Student: The target is a surface-adhesin E family protein from Psychrobacter: MKKLAILAVAGLMSVTASAKNWALISQTSKADFYIDLDSIDFSGRYPQAFIKYAYNQVRMPAADGIKFNEAVVLHQFDCKSRPMRLKSLSVLYKLNGVVAYHVSSPDDWIIYYLGTASEDITKFICSY

The starting nanobody, numbered sequentially, is: EVQLVESGGGLVQAGGFLRLSCELRGSTLDNYLIAWFRQAPGKEREFVAGMLSTPLYGEFVKGRFTISRDNAKSTVYLQMSSLKPEDTAIYFCARRTVPRGGSSGGPKWYWGRGTQVTVSS

Structure prediction before any mutation:
């Protein structure tokens, strides 16, 4: 009930306090990608922010057949590595605004590919 | 003291255009994420456009507005075109510190006084 519980509560409080400032940062034929400007945190070793993935169709499966058309991802960014990298700390999957599933375990670092949304997102955060 | 000074608001007919200016005094643009927000009567402030080294746009903008910066004048511009009556609002320039300037940064926005934009039908 330590770090995991605190993170979940903090995420809920952030949503209630500041979730109005979604900015469109990338688009593909399958999804729009938004960054929560109020969530951008430069204070740690790795900057982090919430990114909303808004899919134009219901997707399945995320895991074990869970349907969703939106994901809110807490990403960290490694702006000093070359190439730059990002990872997910948590993912909140939604279907039509209703929470469907929550993943709270971090991924490994990944390197983005040119011409992808992860490139646009990483370059925006790391361009300071 | 760091200040944001908005200008360029006014009255314009639907279909018209305006350019808003946000001058940063007392620091350099590179230290900040600079953004435009707007607030119509009875509504909450909403994000319009932002500028770090690259631009960002709010969900509703859809290519009608363009944000840009002029480092020599320490100014961020919002070029608004194809204006509609629903674009009527007070437009606020705002800043957030980024770590580049020796500050730890934080989530807090610091707001300008705002400039009124009125689009008549």
């Amino acid at each position: 009930m330590k770090k995991l519980a605190i993170l979940a509560v903090a995420g809920l409080m952030s949503v209630t306090a500041s979730a109005k400032n979604w900015a469109l940062i990338s688009q593909t034929s399958k999804a729009d990608f938004y960054i929560d400007l109020d969530s951008i945190d430069f204070s740690g070793r790795y900057p982090q922010a919430f990114i909303k993935y808004a899919y134009n169709q219901v997707r399945m499966p995320a895991a074990d057949g869970i349907k969703f058309n939106e994901a809110v991802v807490l990403h960290q960014f490694d702006c000093k590595s070359r190439p730059m990298r990002l990872k997910s700390l948590s993912v909140l999957y939604k279907l039509n605004g209703v929470v469907a599933y929550h993943v709270s375990s971090p991924d490994d670092w990944i390197i983005y590919y040119l011409g992808t949304a992860s490139e646009d997102i990483t370059k925006f955060i790391c361009s300071y | 003291e760091v200040q944001l000074v908005e200008s360029g608001g006014g009255l314009v007919q639907a279909g018209g255009f305006l350019r808003l200016s946000c001058e940063l005094r007392g620091s350099t643009l590179d230290n900040y994420l600079i953004a435009w927000f707007r607030q119509a009567p009875g509504k909450e402030r909403e994000f319009v456009a932002g500028m770090l080294s690259t631009p960002l746009y709010g969900e509703f903008v859809k290519g009608r507005f363009t944000i840009s910066r002029d480092n020599a004048k320490s100014t961020v511009y919002l070029q608004m075109s194809s204006l509609k009556p629903e674009d009527t609002a007070i437009y606020f320039c705002a800043r957030r510190t980024v770590p580049r300037g020796g500050s730890s940064g934080g989530p807090k926005w610091y707001w300008g006084r705002g400039t009124q934009v009125t689009v008549s039908s």

Tutor: Every structure and binding effect here is computed, not measured.

Student: The first round changes binder threonine 54, which grazes target Phe124, to isoleucine. Does that give better affinity?

Tutor: No, predicted affinity is about equal, so the starting design remains the running best. Ile54 packs against Phe124, but the added nonpolar contact brings no evident gain.

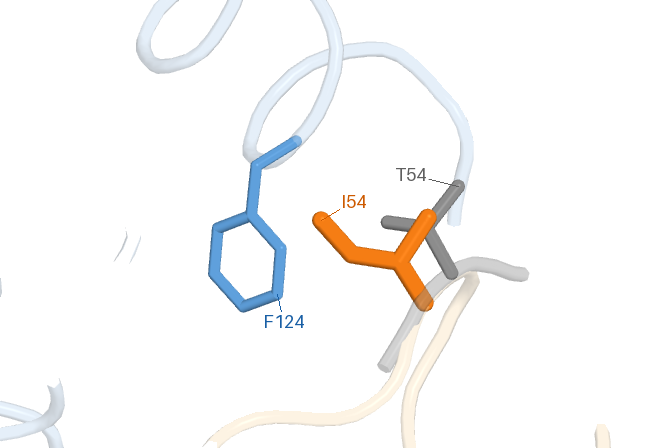
Threonine 54 to isoleucine beside target Phe124, with the old side chain gray, the new one orange and the target blue. Here and below, any dashes link polar atoms that lie close in one sampled model; only those that persist from model to model count as bonds in the text.

Student: How would you categorise proline 99 to serine? This CDR3 proline lightly touches target Phe42.

Tutor: Affinity-reducing in the prediction, so proline stays. No reliable pose emerges. Proline's ring restricts the backbone, and serine may leave the loop too flexible.

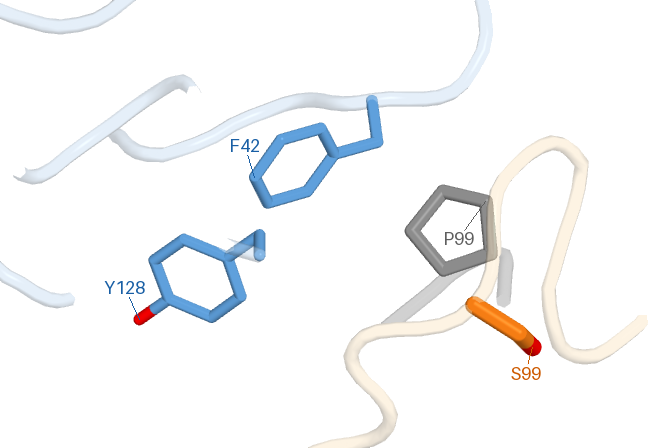
Proline 99 to serine, with target Phe42 and Tyr128.

Student: Binder Leu56 rests on target Ala23, Ile25 and Phe124, while binder Trp109 meets target Leu37 and hydrogen-bonds to Asp38. With leucine 56 to aspartate and tryptophan 109 to lysine, would binding remain the same?

Tutor: No, it is predicted to fall sharply, and both are dropped. The pose is uncertain. Putting charges against nonpolar surface is probably costly, though either change could be responsible.

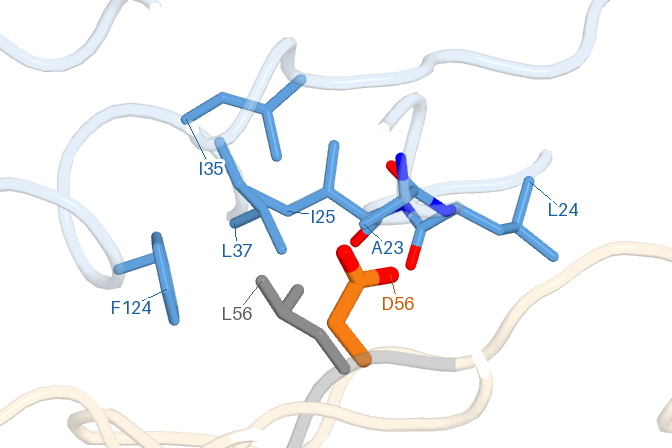
Leucine 56 to aspartate, overlaid on the earlier pose, with target residues including Ala23, Ile25 and Phe124.

Student: What's the verdict on serine 103 to glycine, at a CDR3 position without steady target contact?

Tutor: Favorable: stronger predicted binding, making this the running best. Gly103 has no steady contact either, but the pose shifts. Binder Glu59 gains target Trp22, binder Leu56 leaves target Ala23 and Ile25, and binder Val98 leaves target Phe42. Glycine may permit a better loop shape; the contacts alone don't explain the gain.

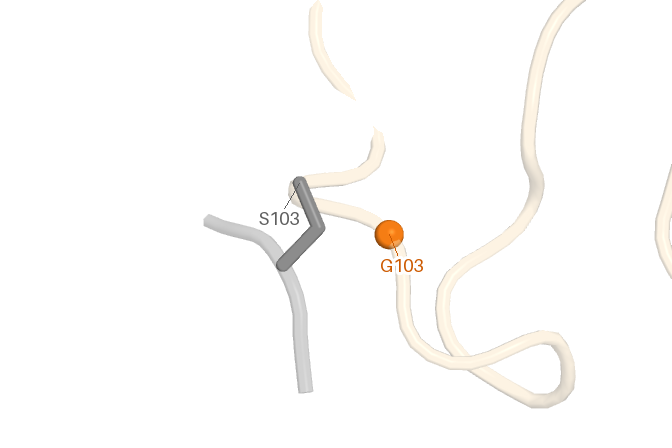
Serine 103 to glycine, with no target residue near enough to draw.

Student: In CDR2, Leu52 lies against target Phe124 and Tyr128. Does leucine 52 to arginine favor binding or disfavor it?

Tutor: It strongly disfavors predicted binding, so leucine stays. Arg52 keeps Tyr128 but loses Phe124. Binder Pro99 and Trp109 also lose packing, although binder Arg96 gains some on target Asp38. This aromatic patch probably prefers a compact, uncharged partner.

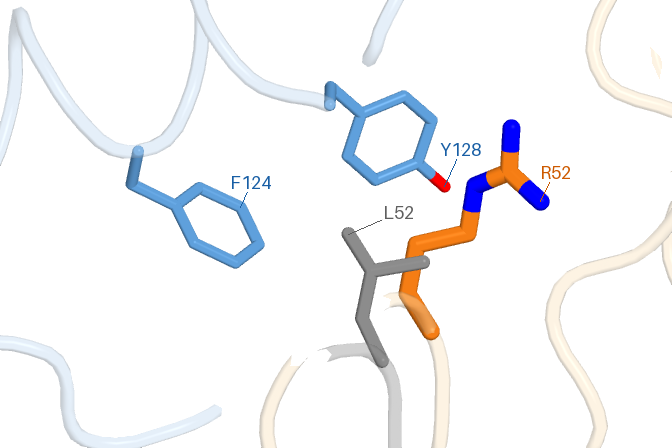
Leucine 52 to arginine, with target Phe124 and Tyr128.

Student: Compared with the running best, does asparagine 31 to arginine plus threonine 54 to isoleucine improve binding? Neither old residue now contacts the target steadily.

Tutor: Yes, modelled binding improves, and both changes carry forward. Ile54 settles against target Phe124, Arg31 finds no steady partner, and binder Leu33 and Trp109 lose their packing on target Leu37. Isoleucine alone was neutral in the starting design, so the gain could come from arginine, the combination or the shifted pose.

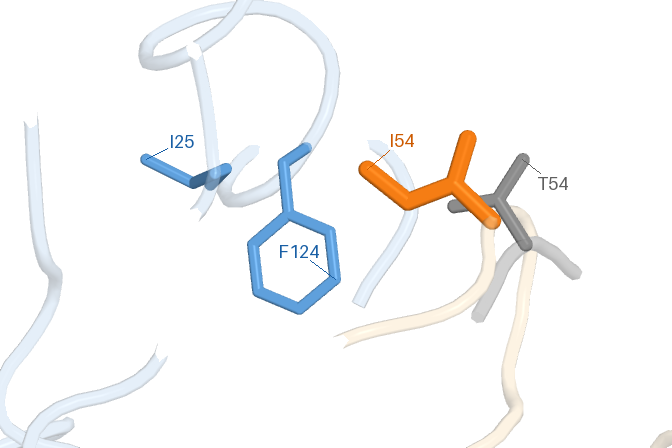
Threonine 54 to isoleucine, with target Ile25 and Phe124.

Student: Binder Leu52 still sits on target Phe124 and Tyr128, and binder Ser53 brushes target Phe124 and Ser127. Does leucine 52 to arginine with serine 53 to asparagine give better affinity?

Tutor: No, predicted affinity is far poorer, and neither is kept. Asn53 packs against Phe124 and hydrogen-bonds to its backbone and to Ser127. However, Arg52 loses Phe124, and binder Arg96 loses a salt bridge to target Asp38. The new hydrogen bonds apparently cannot offset the losses.

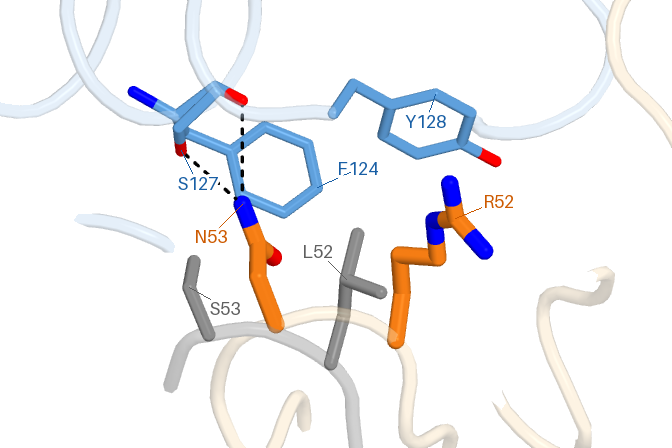
Serine 53 to asparagine and leucine 52 to arginine, with target Phe124, Ser127 and Tyr128.

Student: Categorise leucine 52 to arginine with glycine 102 to arginine. The leucine has those same aromatic partners, and the glycine has no steady one.

Tutor: Strongly affinity-reducing, as computed, so both are discarded. Arg52 retains only target Tyr128, while Arg102 just skims target Ser43 and Arg45. Lost aromatic packing may contribute again, but this round cannot separate the changes.

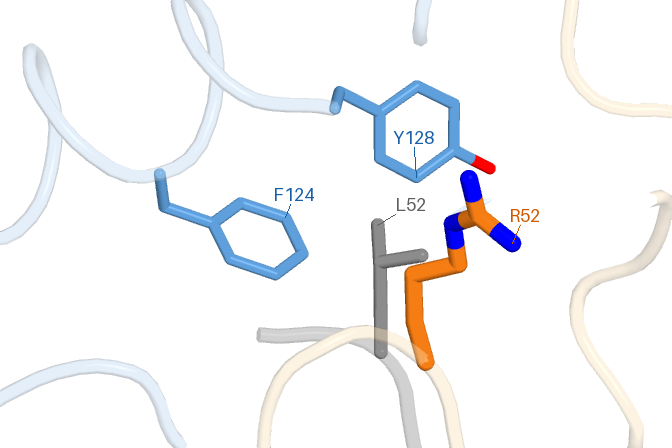
Leucine 52 to arginine, beside target Phe124 and Tyr128.

Student: If leucine 52 to arginine, at that aromatic pair, were the only difference from the present running best, would binding remain the same?

Tutor: No, it is expected to decrease, so leucine stays. This time Arg52 reaches both target rings, but binder Pro99 and Arg100 lose their packing on target Tyr128. Arginine seems hard to fit without disturbing contacts around this patch. The two preceding pairs fare worse, suggesting that their second changes add harm.

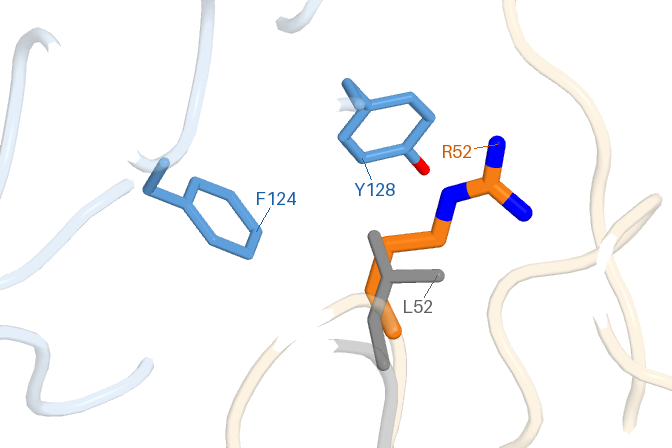
Leucine 52 to arginine, near target Phe124 and Tyr128.

Student: Binder Glu59 packs against target Trp22 and Tyr34 and forms a salt bridge with Lys52. Binder Arg100 lies on target Ser127 and Tyr128, sharing a backbone hydrogen bond with the latter. What's the verdict on glutamate 59 to phenylalanine with arginine 100 to lysine?

Tutor: Unfavorable: much weaker predicted binding, so neither stays. There is no dependable pose. Phenylalanine cannot form the salt bridge, and lysine lacks arginine's flat tip for packing; either could matter.

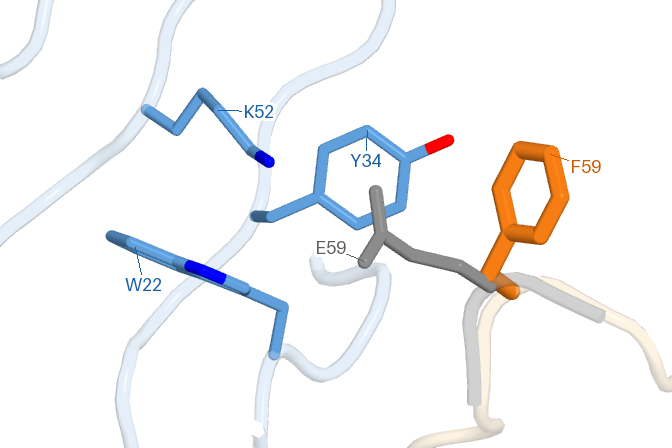
Glutamate 59 to phenylalanine, with target Trp22, Tyr34 and Lys52.

Student: Does glycine 102 to arginine with glycine 106 to lysine favor binding or disfavor it? Neither glycine has a lasting target contact.

Tutor: The prediction strongly disfavors the pair, and the glycines remain. Arg102 meets target Arg45 and Lys106 meets target Asp41, while binder Ile54 and Arg100 lose their aromatic packing. Like charges meeting, or a reshaped loop, may outweigh the new contacts.

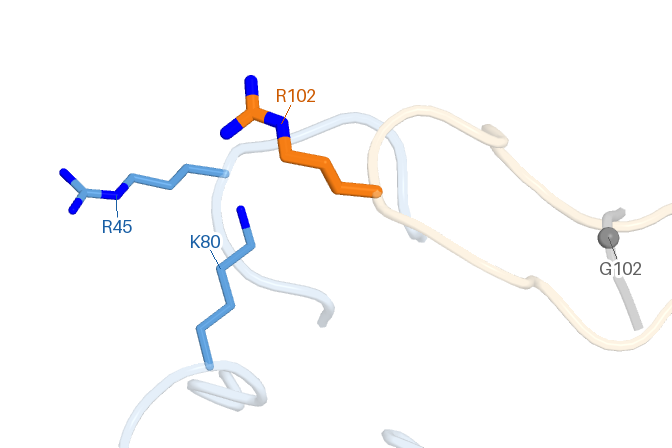
Glycine 102 to arginine, with target Arg45 and Lys80 and the old binder overlaid on the new pose.

Student: Binder Arg96 hydrogen-bonds to the backbone of target Leu37 and pairs with target Asp38. Does arginine 96 to leucine improve on the running best?

Tutor: No, computed binding declines steeply, so arginine stays. Leu96 only grazes target Leu37, Ile40 and Tyr128, and binder Pro99 loses its packing. Leucine's side chain can supply neither the hydrogen bond nor the salt bridge, which likely explains the loss.

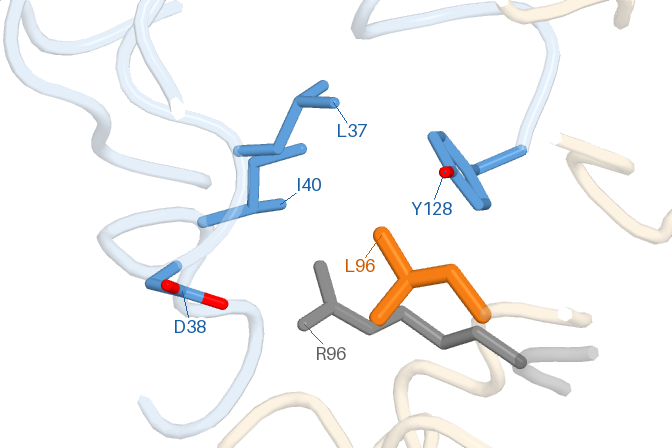
Arginine 96 to leucine, with target Leu37, Asp38, Ile40 and Tyr128.

Student: Does glycine 102 to arginine alone give better affinity? That glycine still has no steady partner.

Tutor: No, far poorer predicted affinity, and glycine is retained. No trustworthy pose results. The loop may need glycine's flexibility, or nearby positive target residues may repel arginine.

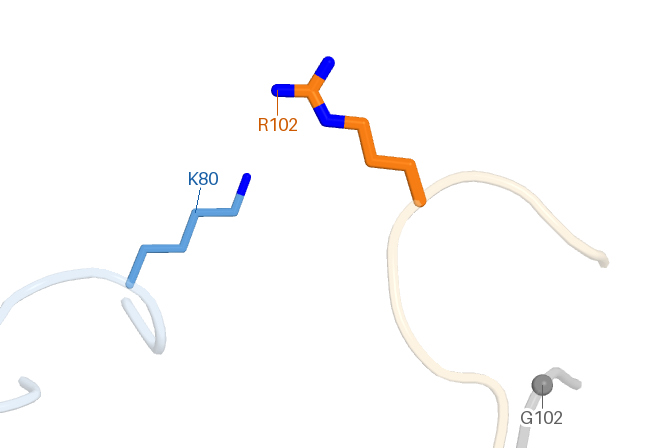
Glycine 102 to arginine, overlaid on the earlier pose, with target Lys80.

Student: Categorise glutamate 59 to isoleucine with arginine 100 to phenylalanine. The glutamate holds target Trp22, Tyr34 and Lys52, and the arginine target Ser127 and Tyr128.

Tutor: Strongly affinity-reducing in the model, so both are dropped. The pose moves, placing Ile59 on target Leu24 and Gln27 and Phe100 on target Phe42. The salt bridges from binder positions 59 and 96 vanish, and the new packing seems a poor substitute.

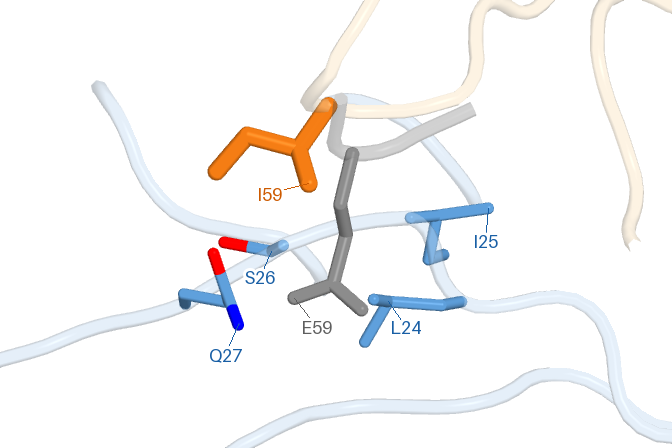
Glutamate 59 to isoleucine, with target Leu24 through Gln27 and the old binder overlaid on the new pose.

Student: Binder Pro99 now nestles against target Phe42 and Tyr128. With only proline 99 to phenylalanine, would binding remain the same?

Tutor: No, predicted binding drops greatly, so proline stays. The pose is unresolved. Since small, polar serine and large, aromatic phenylalanine both lose, proline's particular shape probably matters.

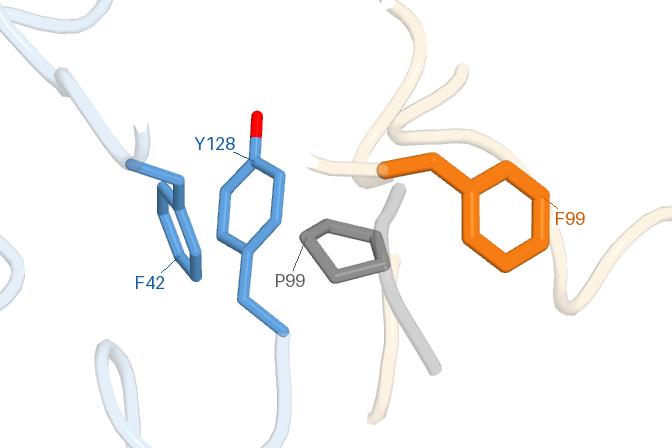
Proline 99 to phenylalanine, with target Phe42 and Tyr128.

Student: What's the verdict on arginine 96 to leucine with glycine 106 to lysine? The arginine grips target Leu37 and Asp38, while the glycine touches nothing steadily.

Tutor: Unfavorable: far weaker predicted binding, leaving the running best unchanged. Leu96 merely brushes target Leu37 and Tyr128, and Lys106 finds no stable partner. Losing Arg96, already very costly alone, could account for this.

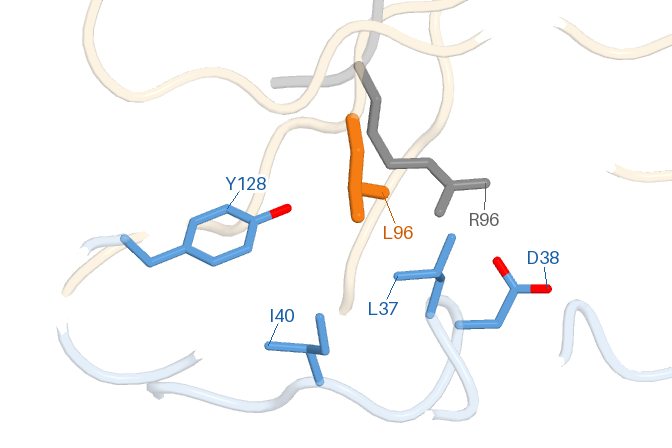
Arginine 96 to leucine, beside target Leu37, Asp38, Ile40 and Tyr128.

Student: Binder Leu33 lightly touches target Leu37 and Tyr128, and binder Tyr57 shares a backbone hydrogen bond with target Leu24. Does leucine 33 to methionine with tyrosine 57 to phenylalanine favor binding or disfavor it?

Tutor: It disfavors modelled binding, and neither is kept. Met33 packs against target Tyr128, and Phe57 preserves the backbone bond. Binder Arg96 gains a hydrogen bond to the backbone of target Ile40 but loses its salt bridge, possibly a poor trade.

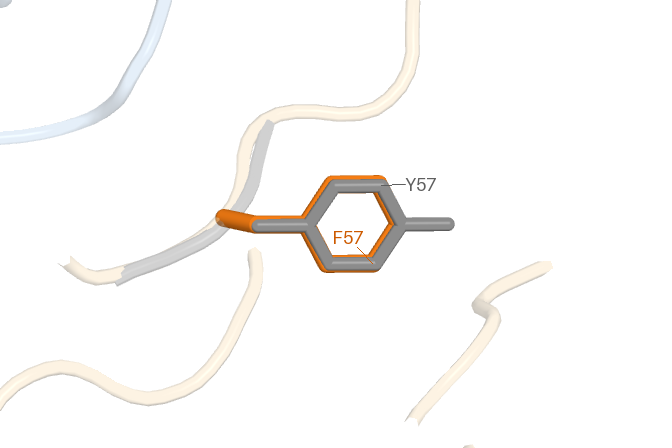
Tyrosine 57 to phenylalanine, with no target residue near enough to draw.

Student: Which design is best overall?

Tutor: The one carrying serine 103 to glycine, asparagine 31 to arginine and threonine 54 to isoleucine: EVQLVESGGGLVQAGGFLRLSCELRGSTLDRYLIAWFRQAPGKEREFVAGMLSIPLYGEFVKGRFTISRDNAKSTVYLQMSSLKPEDTAIYFCARRTVPRGGGSGGPKWYWGRGTQVTVSS

Its predicted binding is far better than the starting design's, with moderate confidence in the interface.

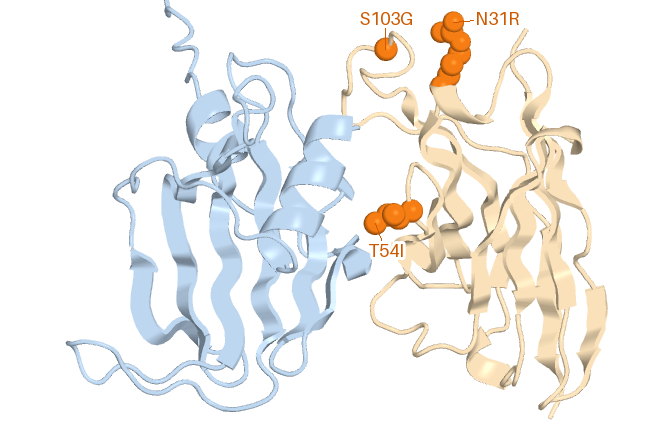
The final complex, with the target pale blue, the binder pale orange and the changed side chains as orange spheres.

Student: What does this target want from a binder?

Tutor: The predictions favor nonpolar packing on the target's Phe124, Tyr128 and Phe42, supplied by binder Leu52, Ile54, Leu56, Val98 and Pro99, with framework Phe47 covering target Ala23 and Leu37. They also favor matched charges: binder Arg96 with target Asp38, binder Glu59 with target Lys52, and the untested binder Glu44 with target Lys20. Binder Tyr57 and Arg100 add backbone hydrogen bonds to target Leu24 and Tyr128, respectively.

In the binder, they favor glycine at 103 and argue against arginine at 52 or 102 and against replacing Arg96 or Pro99. Keeping Leu56, Glu59 and Arg100 also looks prudent, though that evidence comes only from paired changes.